# A nanobody interface on a bacterial DUF2283 protein

The nanobody covered a surface running from a short strand, through an exposed loop, onto an arginine-rich helix, with the target's N-terminus at one edge. The target was a bacterial DUF2283 domain-containing protein. All structures were computed, and every effect came from comparing predicted interfaces, with nothing measured.

Target sequence: METIRATIEWTPEIDRFVLWNDDLAGRAFVPEPFGDVTDNLLLELDEHEQETGRIVGVELAILEFDRWDDLPKLDLLWQLPGQEPLPLDELLRREQRRLRQQVARAASPA

Starting nanobody: EVQLVESGGGVVQPGGSLRLSCVASRITISKITMAWYRQTPGNQRDWLATILKDDFLAYADSVKGRFTVSRDNAKNTVYLQMNSLRPEDTALYYCRDSTGEYWGQGTLVTVSS

Computed backbone of the complex, before any changes:
Amino acid sequence: METIRATIEWTPEIDRFVLWNDDLAGRAFVPEPFGDVTDNLLLELDEHEQETGRIVGVELAILEFDRWDDLPKLDLLWQLPGQEPLPLDELLRREQRRLRQQVARAASPA
Amino acid sequence: EVQLVESGGGVVQPGGSLRLSCVASRITISKITMAWYRQTPGNQRDWLATILKDDFLAYADSVKGRFTVSRDNAKNTVYLQMNSLRPEDTALYYCRDSTGEYWGQGTLVTVSS
């Protein structure tokens, strides 16, 4: 199982969450839906616009995502800076919990 | 609530060995990824080693070949076997479950002549 370096880009206003494969930063890609139209694998393209089979990233509406059975089973471990490498499903579940708590805390005036 | 309790820390000379234990309650470790971290004062916790639910293993470069992670599902316990210990391995050692933000209290390892 391959370990890749990863970063998160989250746009809270529209709940667009992207988990980037930083080992493939800057590579051309095309979105491939899994489940709903908001949920995409980002598939690497070569110089001839052909799919290479590598994953540039994963995009989804993280706060509301609940179709865990539709999540692609990738043979990859995703390592955020300074953290343990995790399978995609474990990483996304942990980030969903964290971000839901963050949003709930921000909605509760002190 | 999930509880993780580390033990097995102590004082050893350089080149020595220790085995740390992490006993978990209210979470089944065979179904999740478990990891070991360490921390020195004033610094962030550094990832060391990971054991996946399928027993796949990953190690940080700084400990690869010297540390071995394993698990006993019947005892709900994760182990860190530390060999060829160095003074820079002196730290407070923590285990972590991957599905939540739960940390143990830590166990202190001091490598000193």

Residues are numbered sequentially along each chain, without an antibody numbering scheme, and all replacements were in the binder. Initially, binder A35, Y37, W47 and R96 surrounded E84 in the target loop, while binder T33 and S98 hydrogen-bonded to E90 on the target helix. Each mutant was made from, and compared with, the best design so far.

## The loop, the helix and the N-terminus

The first mutant carried T50H in CDR2, where threonine had only grazed target E84 and P85. It came out behind in the prediction. No reliable binding arrangement emerged, perhaps because the ring needed more room than the site offered.

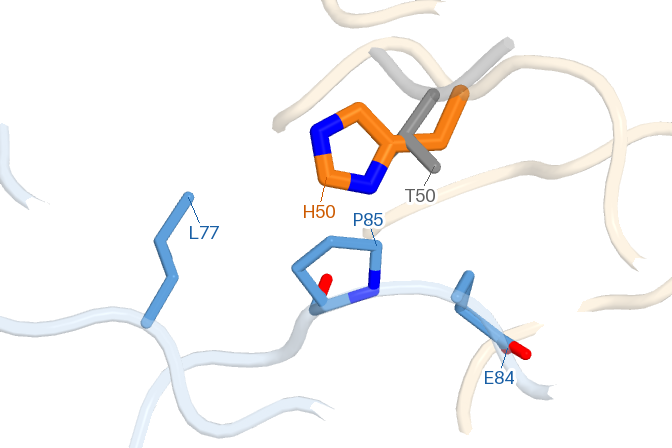
T50H near target L77, E84 and P85, with the old side chain gray, the new one orange and target residues blue. The close-ups each come from a single predicted structure, whose polar contacts are dashed; a bond that most other predictions lack is treated as absent in the text.

E101Y replaced a CDR3 glutamate in marginal contact with target R98. This mutant ranked lower, and its placement on the target was uncertain. Removing a negative charge beside an arginine-rich helix may have cost some attraction.

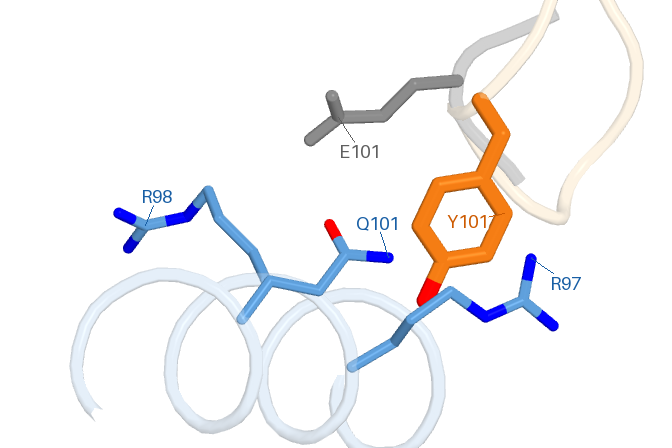
E101Y overlaid on the earlier pose, with target R97, R98 and Q101.

F56Y added a hydroxyl to a CDR2 ring that rested against target M1 and L77. The replacement was predicted to stabilize the complex and was kept. Tyrosine preserved that packing and hydrogen-bonded to the M1 backbone, which plausibly helped in this setting.

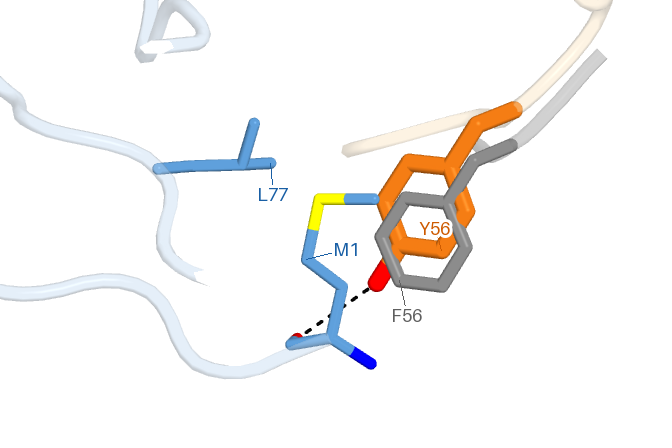
F56Y beside target M1 and L77.

## CDR2 and CDR3 along the target surface

T50Y+R96K altered two neighbors of target E84: T50 had packed against it, and R96 had formed a salt bridge with it despite lying near the like-charged target R94. The pair ranked far lower. With no dependable model of the complex, the cause remained open. Tyrosine may have crowded the site, as suspected for histidine, or lysine may have lacked arginine's reach and hydrogen-bonding geometry.

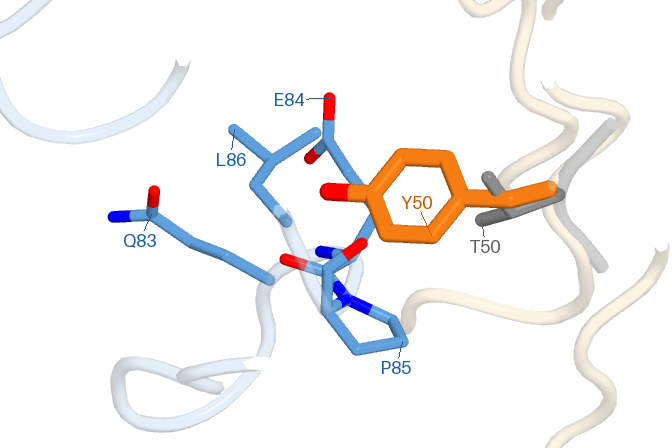
T50Y overlaid on the earlier pose, with target Q83, E84, P85 and L86.

In Y56I+S98E, the replaced tyrosine had contacted target M1 and L77, and the serine's backbone had hydrogen-bonded to target R94. The mutant came out far behind in the prediction and could not be placed reliably. A new carboxylate near target E84 and E90 could have been repelled, although its effect was not separated from the loss of the ring.

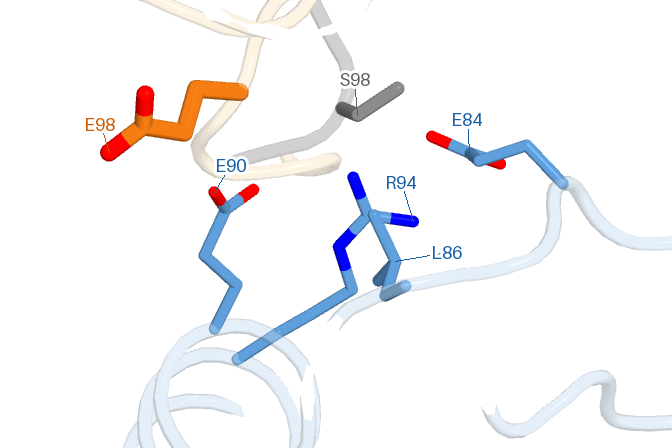
S98E among target E84, L86, E90 and R94.

The next mutant was L52F+K53S+A58D+T99S. L52 had lain against target L77 and P87, K53 had no lasting partner, A58 had brushed target P85, and T99 had made a backbone hydrogen bond to target R97. The combination was predicted to destabilize the complex greatly. Its contacts were unresolved, but added bulk at 52 or a charge on the nonpolar patch by 58 could have been responsible.

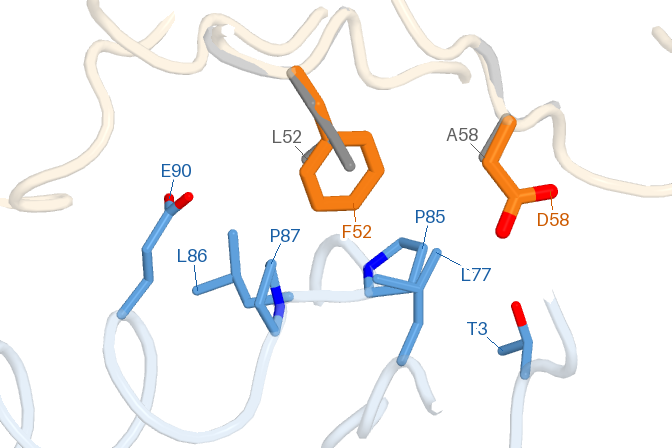
L52F and A58D overlaid on the earlier pose, with target L77, P85 and P87.

K53N+Y56I+A58Y+R96H changed the free lysine, the tyrosine on target M1 and L77, the alanine by target P85 and the arginine paired with target E84. It ranked far lower, with no trustworthy binding geometry. Histidine, shorter and mostly uncharged, would be a poor substitute in the salt bridge, though the other replacements could also have contributed.

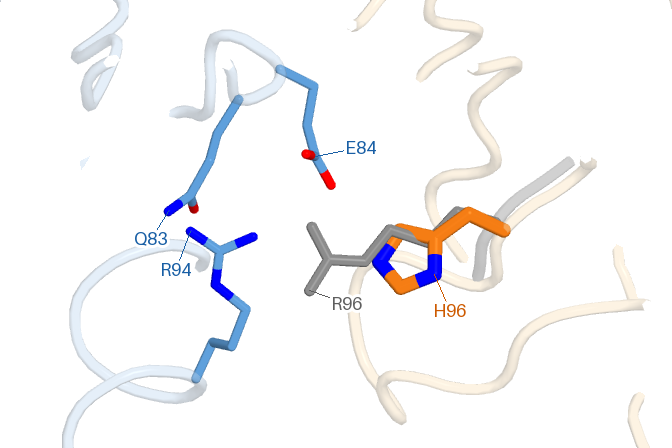
R96H near target Q83, E84 and R94.

K31T+A58L+T99V+G100D spanned the three CDRs. K31 had no regular contact, A58 and G100 had only skimmed target P85 and R94 respectively, and T99 had bonded through its backbone to target R97. The mutant came out ahead in the prediction, and the whole set was carried forward.

L58 now packed against target L77 and P85, and D100 formed a salt bridge with target R97. T31 remained free, and V99 lay loosely by target R94 and R97. Binder L52 gained contact with target M1, while Y56 left target L77. Better nonpolar coverage and charge pairing were both plausible causes, but no replacement could be credited alone.

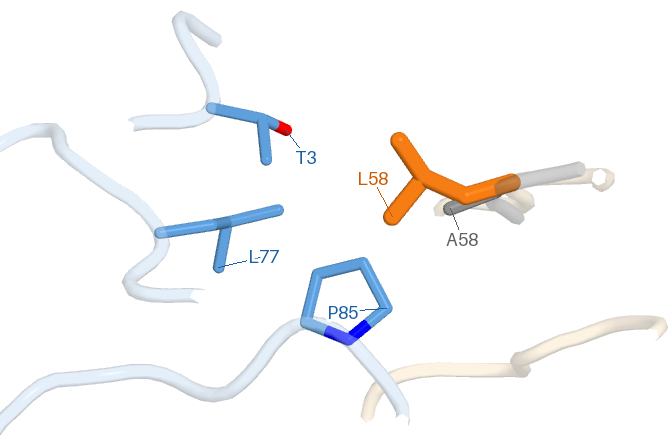
A58L beside target T3, L77 and P85.

## CDR1 and CDR3 facing the helix

I32S shortened a CDR1 side chain that had scarcely reached target E90. The ranking was essentially unchanged, and the replacement was not kept. Serine made no steady contact. Binder K53 and V99 gained packing on target E90, perhaps offsetting the loss of T33's contact with target L86, its backbone bond to E90, and L52's contact with target M1.

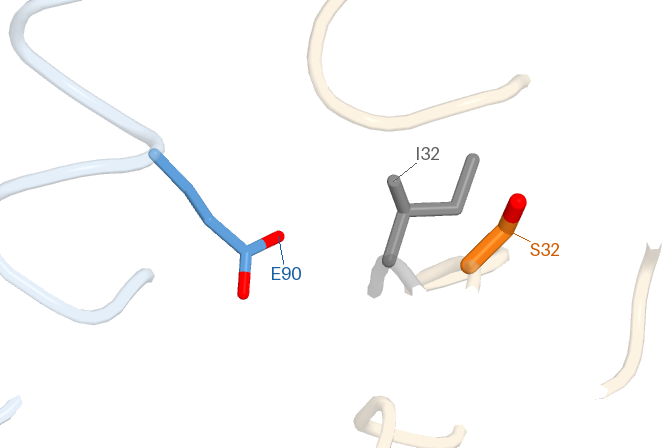
I32S near target E90.

K53Y+L58M+R96K+S98N followed. K53 had been free, L58 had covered target L77 and P85, R96 had engaged target Q83, E84 and R94, and S98 had packed against and hydrogen-bonded to target E90. A large destabilization was predicted, and the interface was left undefined. Disturbance of the polar network at 96 and 98 was one possible explanation.

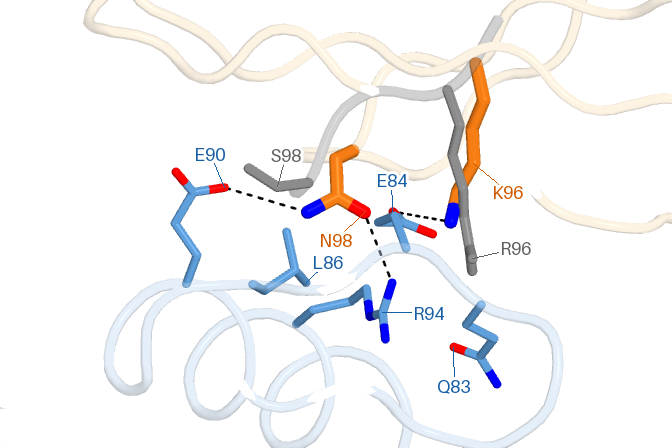
S98N and R96K among target Q83, E84, E90 and R94.

I32T put threonine in place of the isoleucine at the fringe of target E90. It ranked lower. Threonine found no stable partner, and binder L52 lost its packing on target P87. The local contacts did not explain why it fared worse than serine.

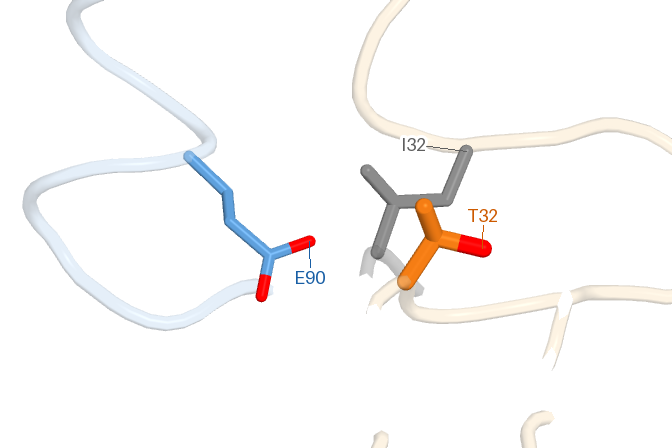
I32T near target E90.

R96Y+S98R replaced the arginine bridging to target E84 and the serine bonded to target E90. The prediction put this mutant far behind and gave it no settled position. Tyrosine could not supply the salt bridge, and a long arginine at 98 may have been crowded or repelled by target R94.

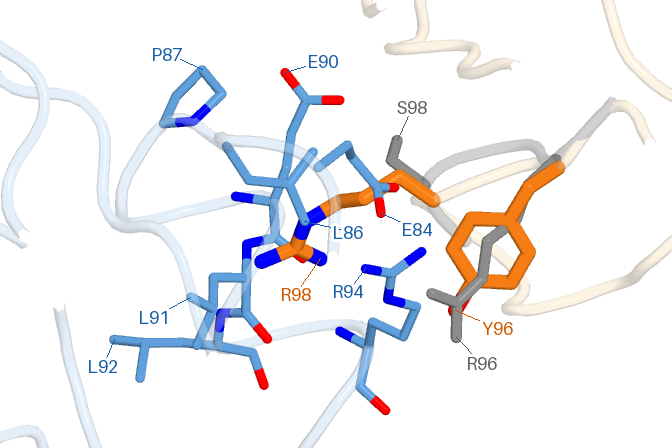
S98R and R96Y overlaid on the earlier pose, with target E84, E90 and R94.

T28N+E101D changed a CDR1 threonine with no steady contact and a glutamate lying against target R98. The pair ranked higher and became part of the best design so far. N28 stayed free, while D101 packed against target R94. Binder S98 gained packing and a hydrogen bond with target E84, and V99 settled against target E90. Contacts from binder Y37 to target Q83, L52 to target M1 and D97 to target R94 were lost. The shorter acid may have reseated CDR3 while preserving the charge that tyrosine had removed, though a contribution from N28 could not be excluded.

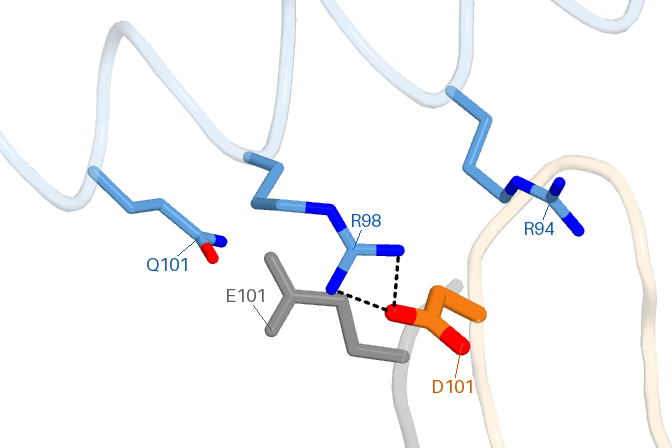
E101D beside target R94, R98 and Q101.

## The center and edges of the interface

Y56V removed the ring that packed on target M1 and hydrogen-bonded to its backbone. The mutant came out about level in the prediction, so tyrosine stayed. Valine made no lasting contact, but binder Y37 regained target Q83, and Y102 packed against and hydrogen-bonded to target R97. The M1 contact therefore seemed dispensable in this background, possibly through compensation elsewhere.

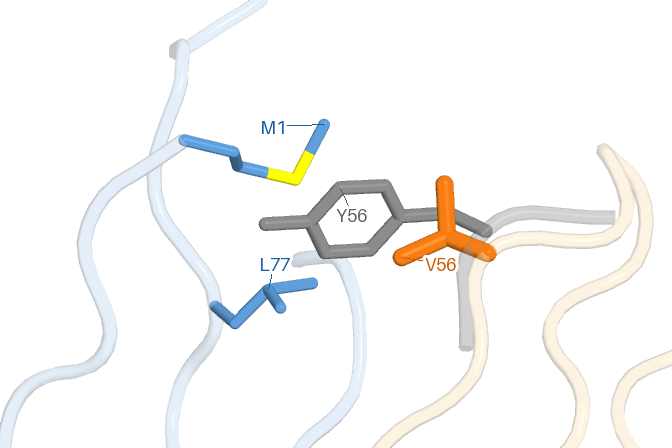
Y56V near target M1 and L77.

A35K introduced a positive charge where alanine had packed against target E84. It was predicted to destabilize the complex severely, and no credible pose was obtained. Although the charges were complementary, lysine was probably too long for a space already enclosed by binder Y37, W47 and R96.

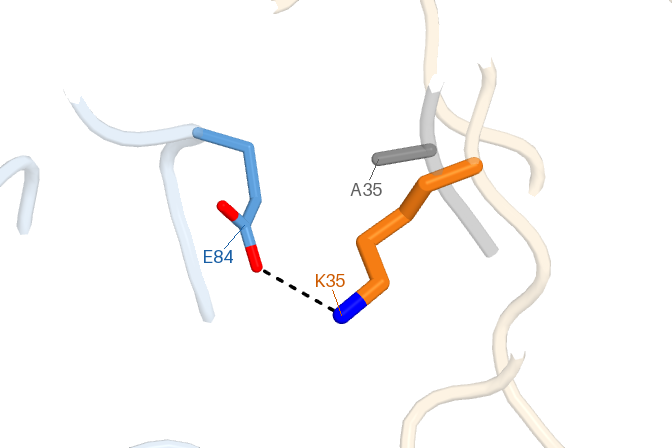
A35K beside target E84.

I32S was tried again, now in the presence of T28N+E101D, with isoleucine still only brushing target E90. It came out ahead in the prediction and was retained. Serine again had no steady partner. Binder Y37 gained packing on target Q83, while L52 left target L77, and T33 lost both target L86 and its backbone bond to target E90. These contacts did not readily explain the gain, which appeared to be indirect and to depend on the background.

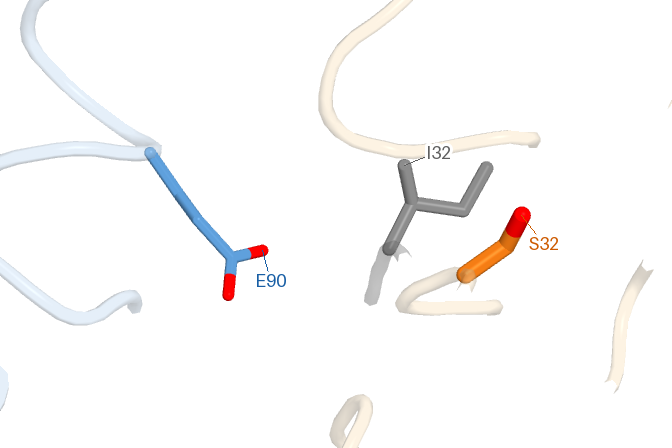
I32S with target E90.

L58I changed the branching of the side chain covering target L77 and P85. It ranked about equally, and leucine remained. Isoleucine made the same contacts, suggesting that nonpolar bulk mattered more here than exact shape.

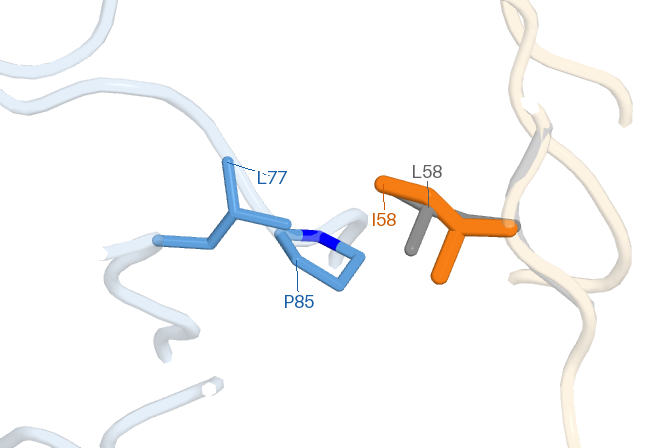
L58I against target L77 and P85.

In I29V+S30G+V99T+D100G, the replaced CDR1 residues had no persistent contacts, V99 had packed on target E90, and D100 had paired with target R97. The mutant ranked lower. V29 and G30 stayed free, T99 hydrogen-bonded to target E90, and T33 regained target L86. However, G100 only grazed target R97, and binder D101 lost a salt bridge with target R98. Weaker charge pairing probably outweighed the gains, including R96's move away from the like-charged target R98, although no replacement was isolated.

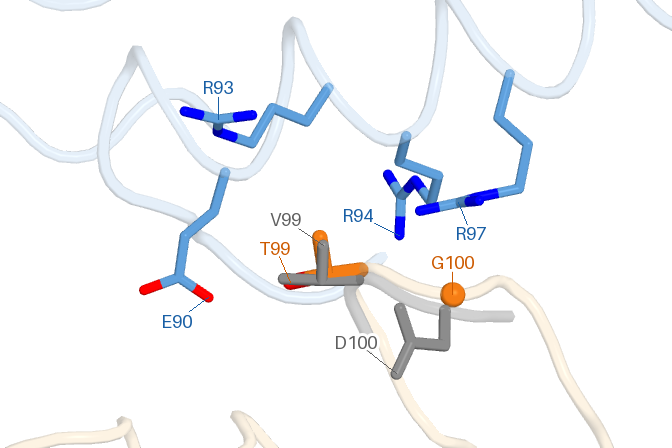
V99T and D100G facing target E90, R93, R94 and R97.

K53E reversed the charge of a lysine in glancing contact with target E90. The mutant fell far behind in the prediction. The new glutamate lay close to E90, making repulsion between the carboxylates the likely cause.

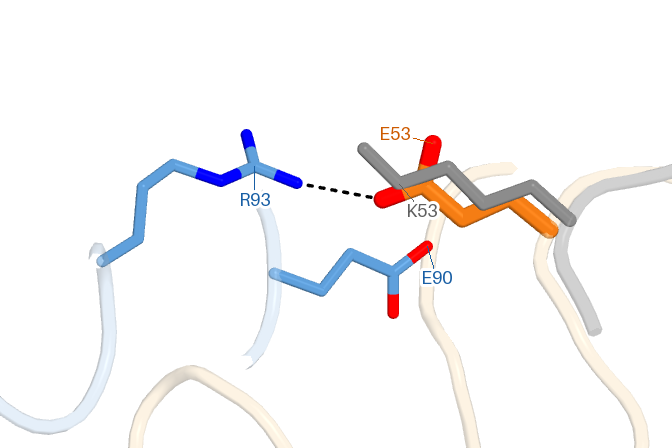
K53E near target E90 and R93.

## What the target asks of a binder

The best design overall carried T28N+K31T+I32S+F56Y+A58L+T99V+G100D+E101D. It ranked far higher than the starting nanobody, and its interface was predicted with confidence.

Final nanobody: EVQLVESGGGVVQPGGSLRLSCVASRINISTSTMAWYRQTPGNQRDWLATILKDDYLLYADSVKGRFTVSRDNAKNTVYLQMNSLRPEDTALYYCRDSVDDYWGQGTLVTVSS

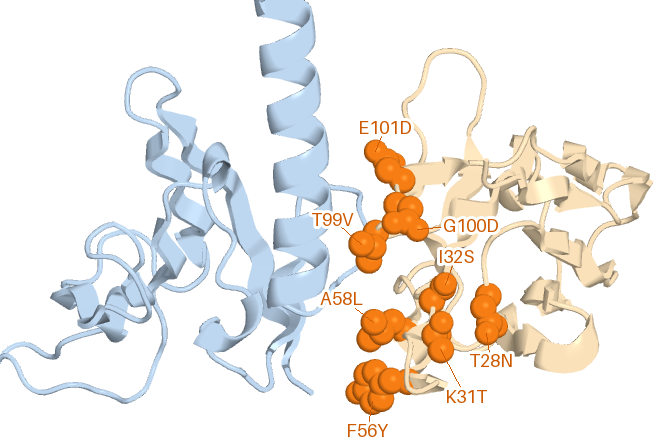
The final complex, with the target pale blue, the binder pale orange and side chains differing from the start as orange spheres.

The predictions favored a close fit around target E84, with a small residue at binder position 35, aromatic Y37 and W47 along the loop, a salt bridge from R96 and a hydrogen bond from S98. Every mutant that altered 96 or 98 ranked far lower, although each carried more than one replacement.

On one flank, target L77 and P85 suited leucine or isoleucine at binder position 58. Tyrosine at 56 was preferred to phenylalanine beside target M1, but valine later did about as well. On the helix, the favored design met target E90 with T33 and V99, and paired target R97 and R98 with aspartates at 100 and 101. Serine at 32 helped only in the later background.

The predictions argued against bulky residues at binder positions 35 and 50, an acid at 53 near target E90, and removing the negative charges that faced the helix arginines.